Design review of a minibinder against a Campylobacter redoxin

The target is a redoxin family protein from Campylobacter. Its site consists of loops and a short stretch of strand bordered by helices, with hydrophobic side chains lying among acidic ones. All structures and outcomes here are computed predictions, and none has been tested in the laboratory.

Target sequence: MKFRFFLALFTAVLFLTGCGDDEDKKSSDTPTEANTTQPQSETEAVIQVDYTAPFTLQLSNGKILNMQKTKQGFRIDNNSTVTLFAFFTPWCDACAVQVSALNAAKQAYSGKLDIIGVMIGDASLDDAKNYASAHEVNYAIAYGEGTDFFTKALGGINEVPYMAIYDEKGEFSAQYFGLMPEEILMTELEKIF

Starting binder, 85 residues: GKEKLIAEIILALVFYGPTFKQMVENYRKMLRELGLSEEEIEKLIEEVKEKVEKKKEENKGMGAGKVYKEVLPEVIEKVKKALNQ

Modelled complex:
Amino acid sequence: MKFRFFLALFTAVLFLTGCGDDEDKKSSDTPTEANTTQPQSETEAVIQVDYTAPFTLQLSNGKILNMQKTKQGFRIDNNSTVTLFAFFTPWCDACAVQVSALNAAKQAYSGKLDIIGVMIGDASLDDAKNYASAHEVNYAIAYGEGTDFFTKALGGINEVPYMAIYDEKGEFSAQYFGLMPEEILMTELEKIF
Amino acid sequence: GKEKLIAEIILALVFYGPTFKQMVENYRKMLRELGLSEEEIEKLIEEVKEKVEKKKEENKGMGAGKVYKEVLPEVIEKVKKALNQ
């Protein structure tokens, strides 16, 4: 039971129109210039954060992921499988609906796919645990300051639900905007595996 | 089958809202290719939206994921009727 035209539609739809230009070929060096000609009292310094620097994601299951943006995606230490990051906020109804499809994908691809929810909004561990309990989330949830760094390293996440998939080498594989019914999500995952 | 996929897409449009125009257009195109007219799509969206709202009101505190799961069988039946007409 296969939807040939369904697959063709999906590949044409999810191209990059909203992502913008994250290819910053012309980025200069790390901008740690020290020049300080102004009085200290007047400058609430604008701190430029280098989003290519290493960072961590704290997960609700106690694990810590060490990560760093690369040209092809992210280095993800301690992961040797395909990783799906599912970005959400706790007040997003469509994100809550998405959970069951993600749970099903985790089960169907056990051992091959890691699913990590990314809770946007500077959440605490308790926030992540409470969300998982209330919405029956069966995958780990990243929370805290690292999630803000991660969303900015991606160029900003303006719309949820959003999914980004990286292969075993941490190279970008696919991204999806919006609520994906389970059958559509499974069809897209089949293309990867 | 086909009816379940259509029902799930209709529910996605109801929960997602009109904010993400490209995705909404893509899902509406999929519904047309699965055999629905624009009039049928609009009618299904409106009827399913009312059903979702009623379920939320009857069960305040029920999460959106559970509301989705509980209304899905009824939406499948509505889709079957729409395709038979």

At the start, the binder's first helix lies across target Val97 and the stretch from Gly178 to Ile184, which its second helix also contacts. The third and fourth helices reach target Asp93. Each mutant is compared with the reference, the best design so far, and its swaps carry forward only if it becomes the new reference.

E8F scores far below the reference. Binder Glu8, in the first helix, rests against target Pro181, whereas the mutant has no reliable predicted placement. A bulky aromatic ring probably suits this spot beside target Glu182 and Glu183 poorly.

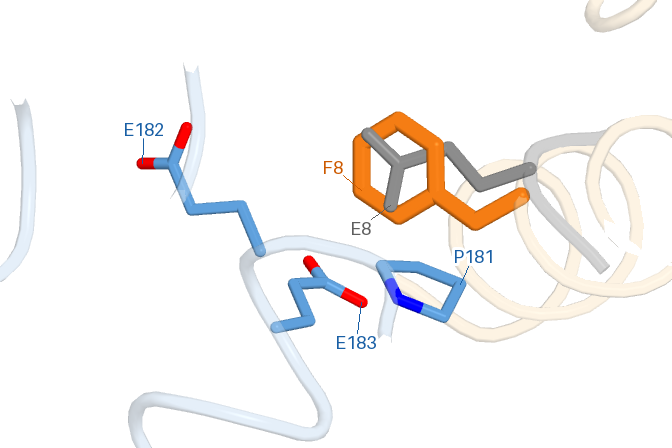
E8F is shown near target Pro181, Glu182 and Glu183, with the old side chain gray, the new one orange and target residues blue. The close-ups each come from a single predicted structure, whose polar contacts are dashed; the text counts only contacts that most of the models share.

E8Q with T19S scores above the reference. Binder Gln8 keeps the Pro181 contact and adds hydrogen bonds to the backbone of target Glu182 and Glu183. Binder loop residue 19 makes no consistent contact as threonine or serine, and binder Met23 loses target Phe177. The neutral amide is a plausible source of the gain, but the pair does not separate the swaps. Both carry forward.

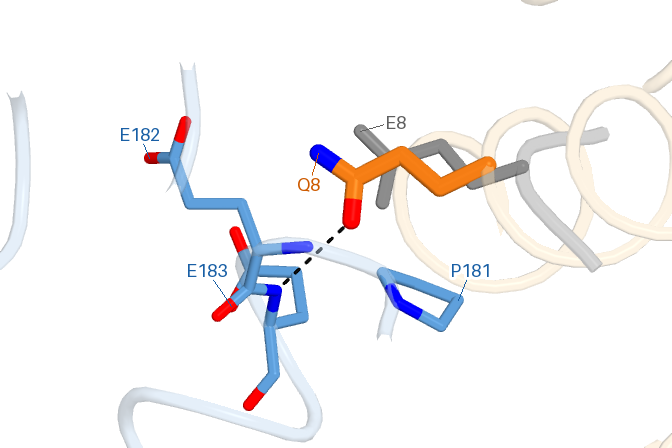
E8Q is shown with target Pro181, Glu182 and Glu183.

The double mutant Y27M and G65F scores far below the reference and cannot be placed with confidence. Binder Tyr27, in the second helix, hydrogen-bonds to the backbone of target Leu179 and lies against Pro181 and Ile184. Methionine lacks its hydroxyl and ring. Binder Gly65, in the fourth helix, grazes target Ala96 and Val97, where phenylalanine may not fit. Either swap could be responsible.

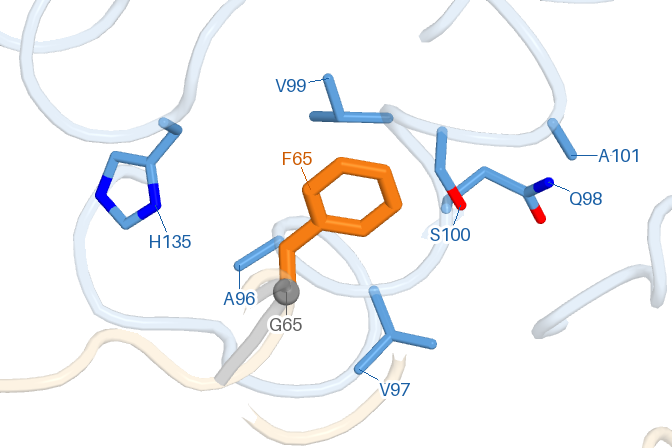
G65F is laid onto the earlier design's pose, near target Ala96, Val97, Ser100 and His135.

A64F scores below the reference. This fourth-helix position contacts target Asp93 before and after the swap, but the binder shifts on the target. The movement suggests that the ring needs more room than the original arrangement offers.

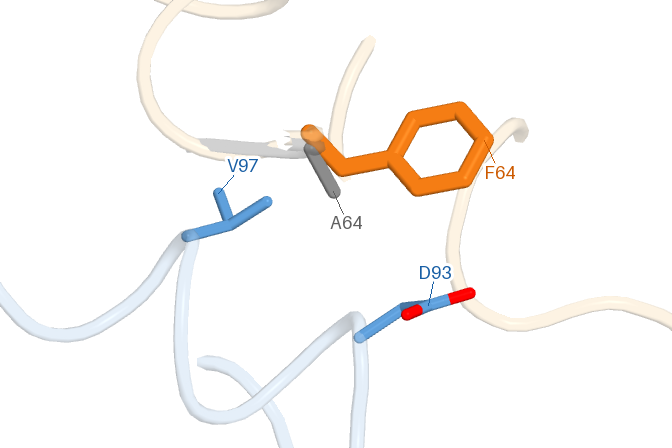
A64F is shown with target Asp93 and Val97, with the old binder laid onto the new pose.

At the same position, A64R scores far below the reference. Arginine could in principle pair with target Asp93, which binder Ala64 touches, yet no dependable arrangement emerges. Taken with phenylalanine, this points to a size limit that a complementary charge does not overcome.

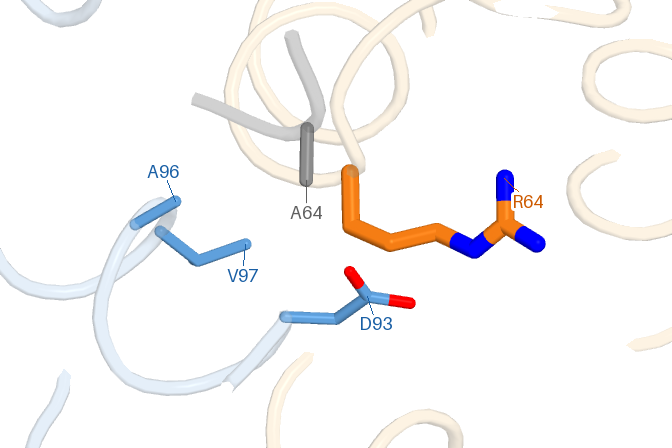
A64R is shown with target Asp93, Ala96 and Val97.

Q8L scores far below the reference. Binder Leu8 touches target Pro181 and Glu183, but its side chain cannot make glutamine's hydrogen bonds to the Glu182 and Glu183 backbone. As with phenylalanine, a nonpolar group seems ill suited to the polar start of this target helix.

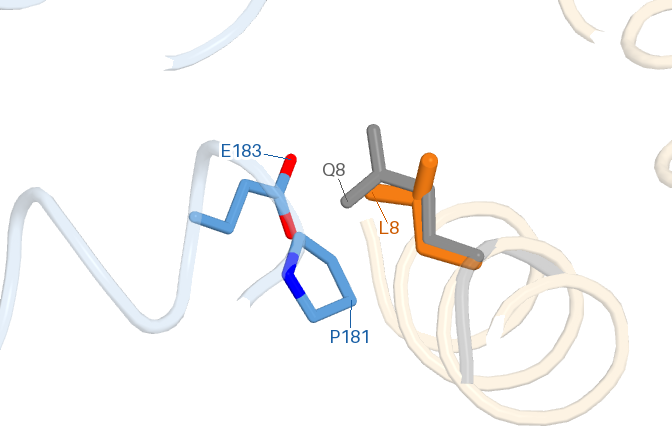
Q8L is shown with target Pro181 and Glu183, with the old binder laid onto the new pose.

M23R scores about level with the reference and is not kept. In the binder's second helix, Met23 leans on target Gly178, while arginine instead hydrogen-bonds to the backbone of Phe177. The exchange appears roughly even.

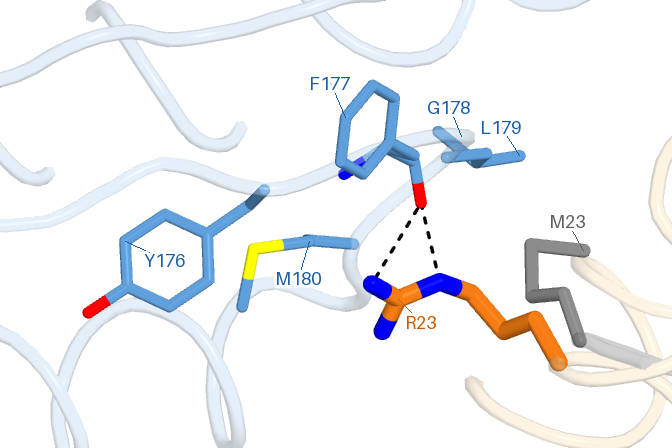
M23R is shown along target Tyr176 to Met180.

G63S scores above the reference. Binder Gly63, in the loop before the fourth helix, has no consistent target contact, whereas serine sits against target His135 and hydrogen-bonds to it. A small hydroxyl side chain likely extends the interface without crowding it. This mutant becomes the reference.

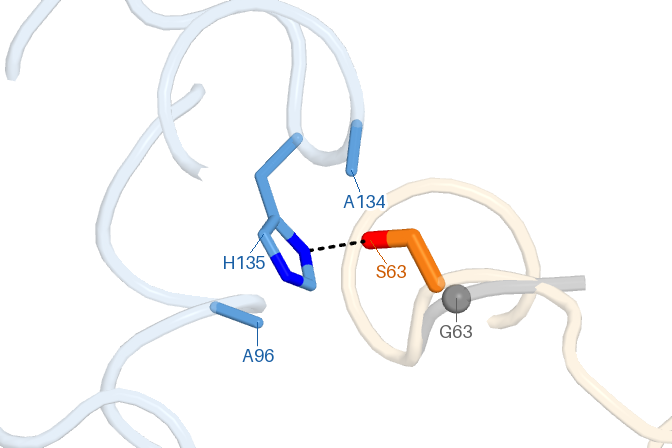
G63S is shown with target Ala96, Ala134 and His135.

Together, F15M and M23F score far below the reference. Binder Phe15, in the first helix, presses on target Val97, which methionine only brushes. Binder residue 23, which touches target Phe10 in this reference, moves to Gly178 as the whole binder shifts. Binder Lys4 and Tyr16 gain contacts with target Glu183 and Ala94 respectively, but binder Phe20 leaves target Phe177 and binder Lys56 loses its salt bridge to Asp93. The rearrangement may explain the drop, though it cannot be assigned to either swap.

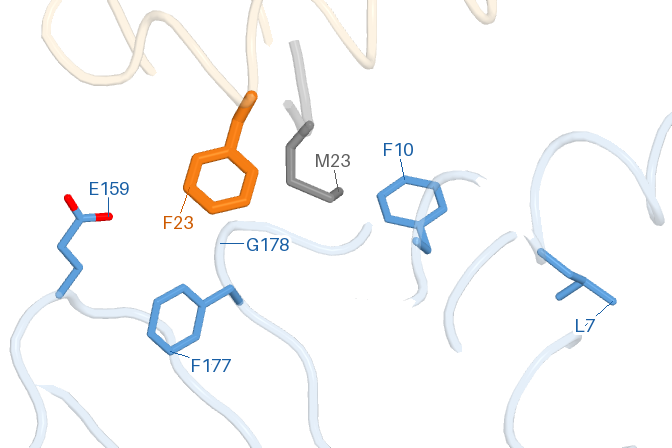
M23F is shown with target Phe10, Glu159, Phe177 and Gly178.

A12E scores far below the reference. Like alanine, glutamate at this first-helix position contacts target Leu179 and Pro181. However, binder Gln8 loses its hydrogen bonds to the target backbone, and binder Ile9 comes off target Ile184. A larger, charged group against this hydrophobic patch probably unseats the neighboring turn of helix.

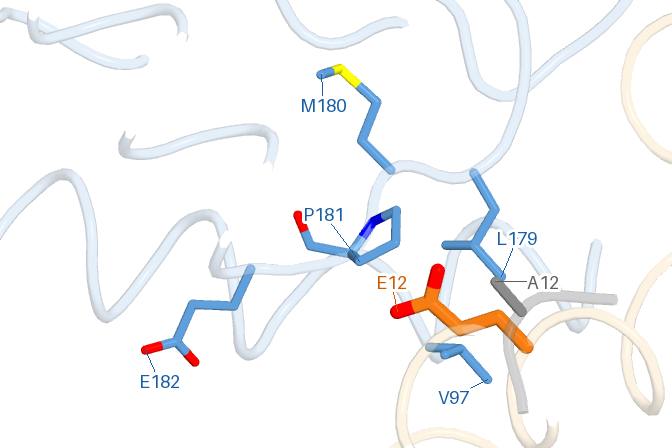
A12E is shown with target Val97 and Leu179 to Glu182.

Y16Q scores above the reference. Binder Tyr16, in the first helix, lies against target Gly178, while glutamine hydrogen-bonds to the backbone of Val160 and Leu179. Its flexible amide can both donate and accept, which likely suits these loops better than a ring. Elsewhere, binder Met23 regains target Gly178 and binder Gln8 loses its bond to Glu182. The swap carries forward.

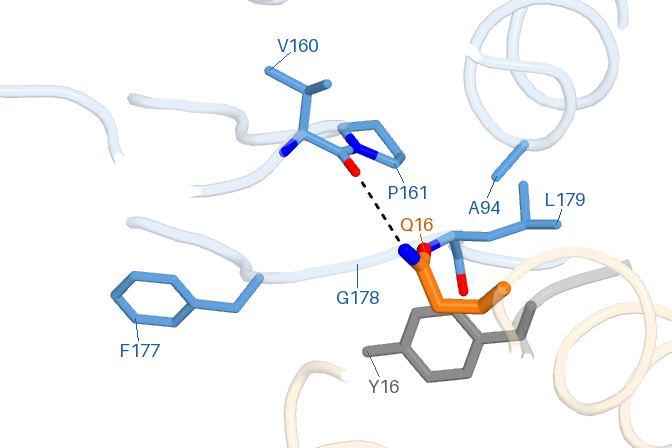
Y16Q is shown with target Val160, Pro161, Gly178 and Leu179.

F20N with E33L scores about the same as the reference, and neither is kept. Binder Phe20, in a loop, covers target Glu159, Val160, Phe177 and Gly178. Asparagine retains only Glu159, adding a backbone-mediated hydrogen bond, and binder Ser19 also bonds to that glutamate. In the second helix, binder Glu33 has no lasting contact and leucine merely skims target Phe6. The polar gains may offset the lost packing.

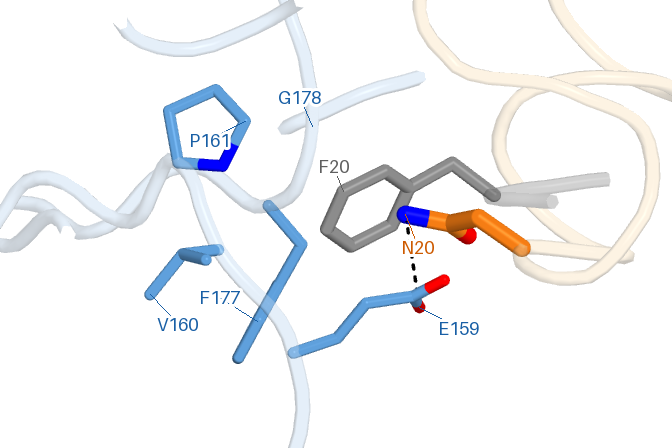
F20N is shown with target Glu159, Val160, Phe177 and Gly178.

M30I scores on a par with the reference, which stays. Binder Met30, in the second helix, rests on target Ile184, and the shorter, branched isoleucine hardly reaches it. Close packing from this position seems to matter little.

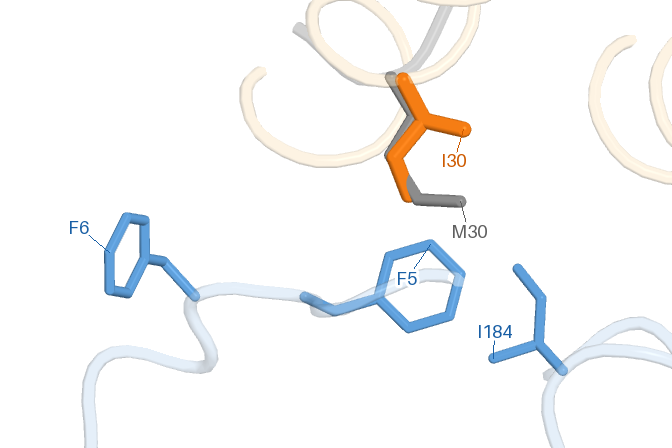
M30I is shown with target Phe5, Phe6 and Ile184.

Q8E, which restores the starting residue, scores roughly level with the reference. By now binder Gln8 steadily contacts only target Pro181, and glutamate does likewise, although its charge sits near target Glu183 and binder Lys69 loses a salt bridge to target Glu136. Either polar residue evidently serves in this background, so the earlier paired gain cannot safely be credited to glutamine alone. Gln8 stays.

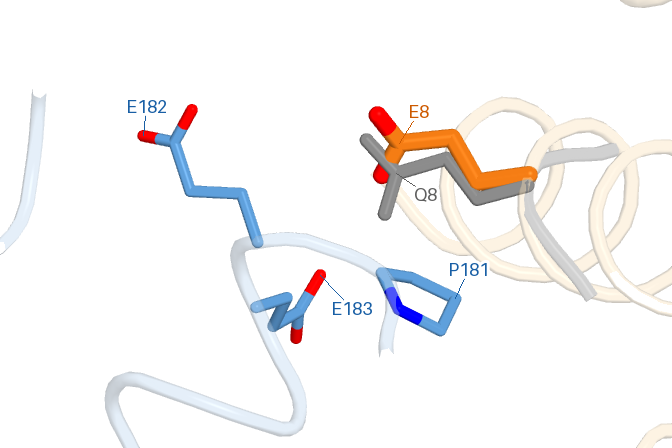
Q8E is shown with target Pro181, Glu182 and Glu183.

S19K scores about even with the reference and is not carried forward. Binder Ser19 just reaches target Glu159, while lysine lies against it, and binder Gln16 adds packing on target Leu179. The lysine forms no salt bridge, which may be why the opposite charge brings no clear benefit.

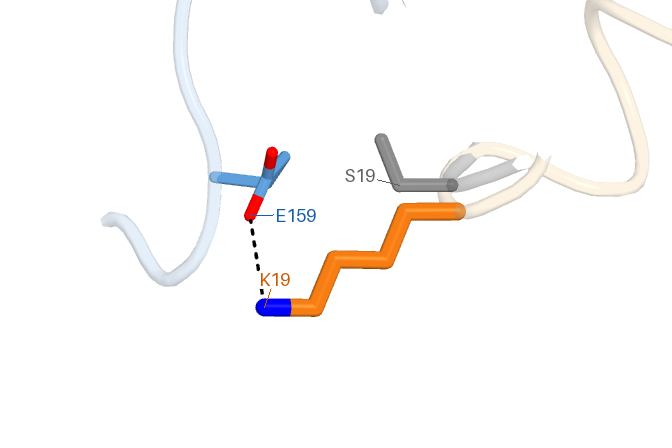
S19K is shown with target Glu159.

The best design overall combines E8Q, Y16Q, T19S and G63S. It scores far above the start, and its interface is predicted with confidence.

Final sequence: GKEKLIAQIILALVFQGPSFKQMVENYRKMLRELGLSEEEIEKLIEEVKEKVEKKKEENKGMSAGKVYKEVLPEVIEKVKKALNQ

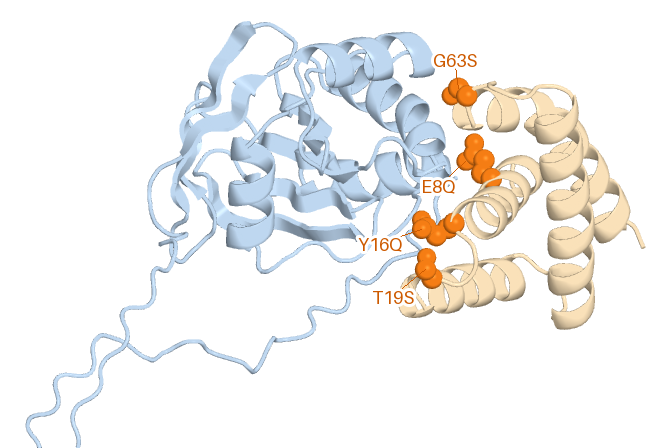
The final complex is shown with the target pale blue, the binder pale orange and side chains that differ from the start as orange spheres.

The predictions favor a binder that covers this target's hydrophobic patches and meets the nearby backbone with neutral polar groups. Binder Leu5 and Ile9 cover target Ile184, a small Ala12 fits against Leu179 and Pro181, and binder Phe15 and Tyr68 cover Val97. The clearest single gains come from binder Gln16, bonding to the target's Val160 and Leu179 backbone, and binder Ser63, bonding to His135. Binder Lys56 and Lys69 supply modelled salt bridges to target Asp93 and Glu136. Binder Phe15 and Tyr27 look worth keeping, as does Gly65, though each is changed only within a pair.

Binder positions 19, 20, 30 and 33 tolerate the swaps tried, and position 23 accepts arginine. The predictions favor glutamine or glutamate at position 8 and alanine at 12 and 64, and they disfavor large hydrophobic side chains at 8, glutamate at 12 and bulk at 64.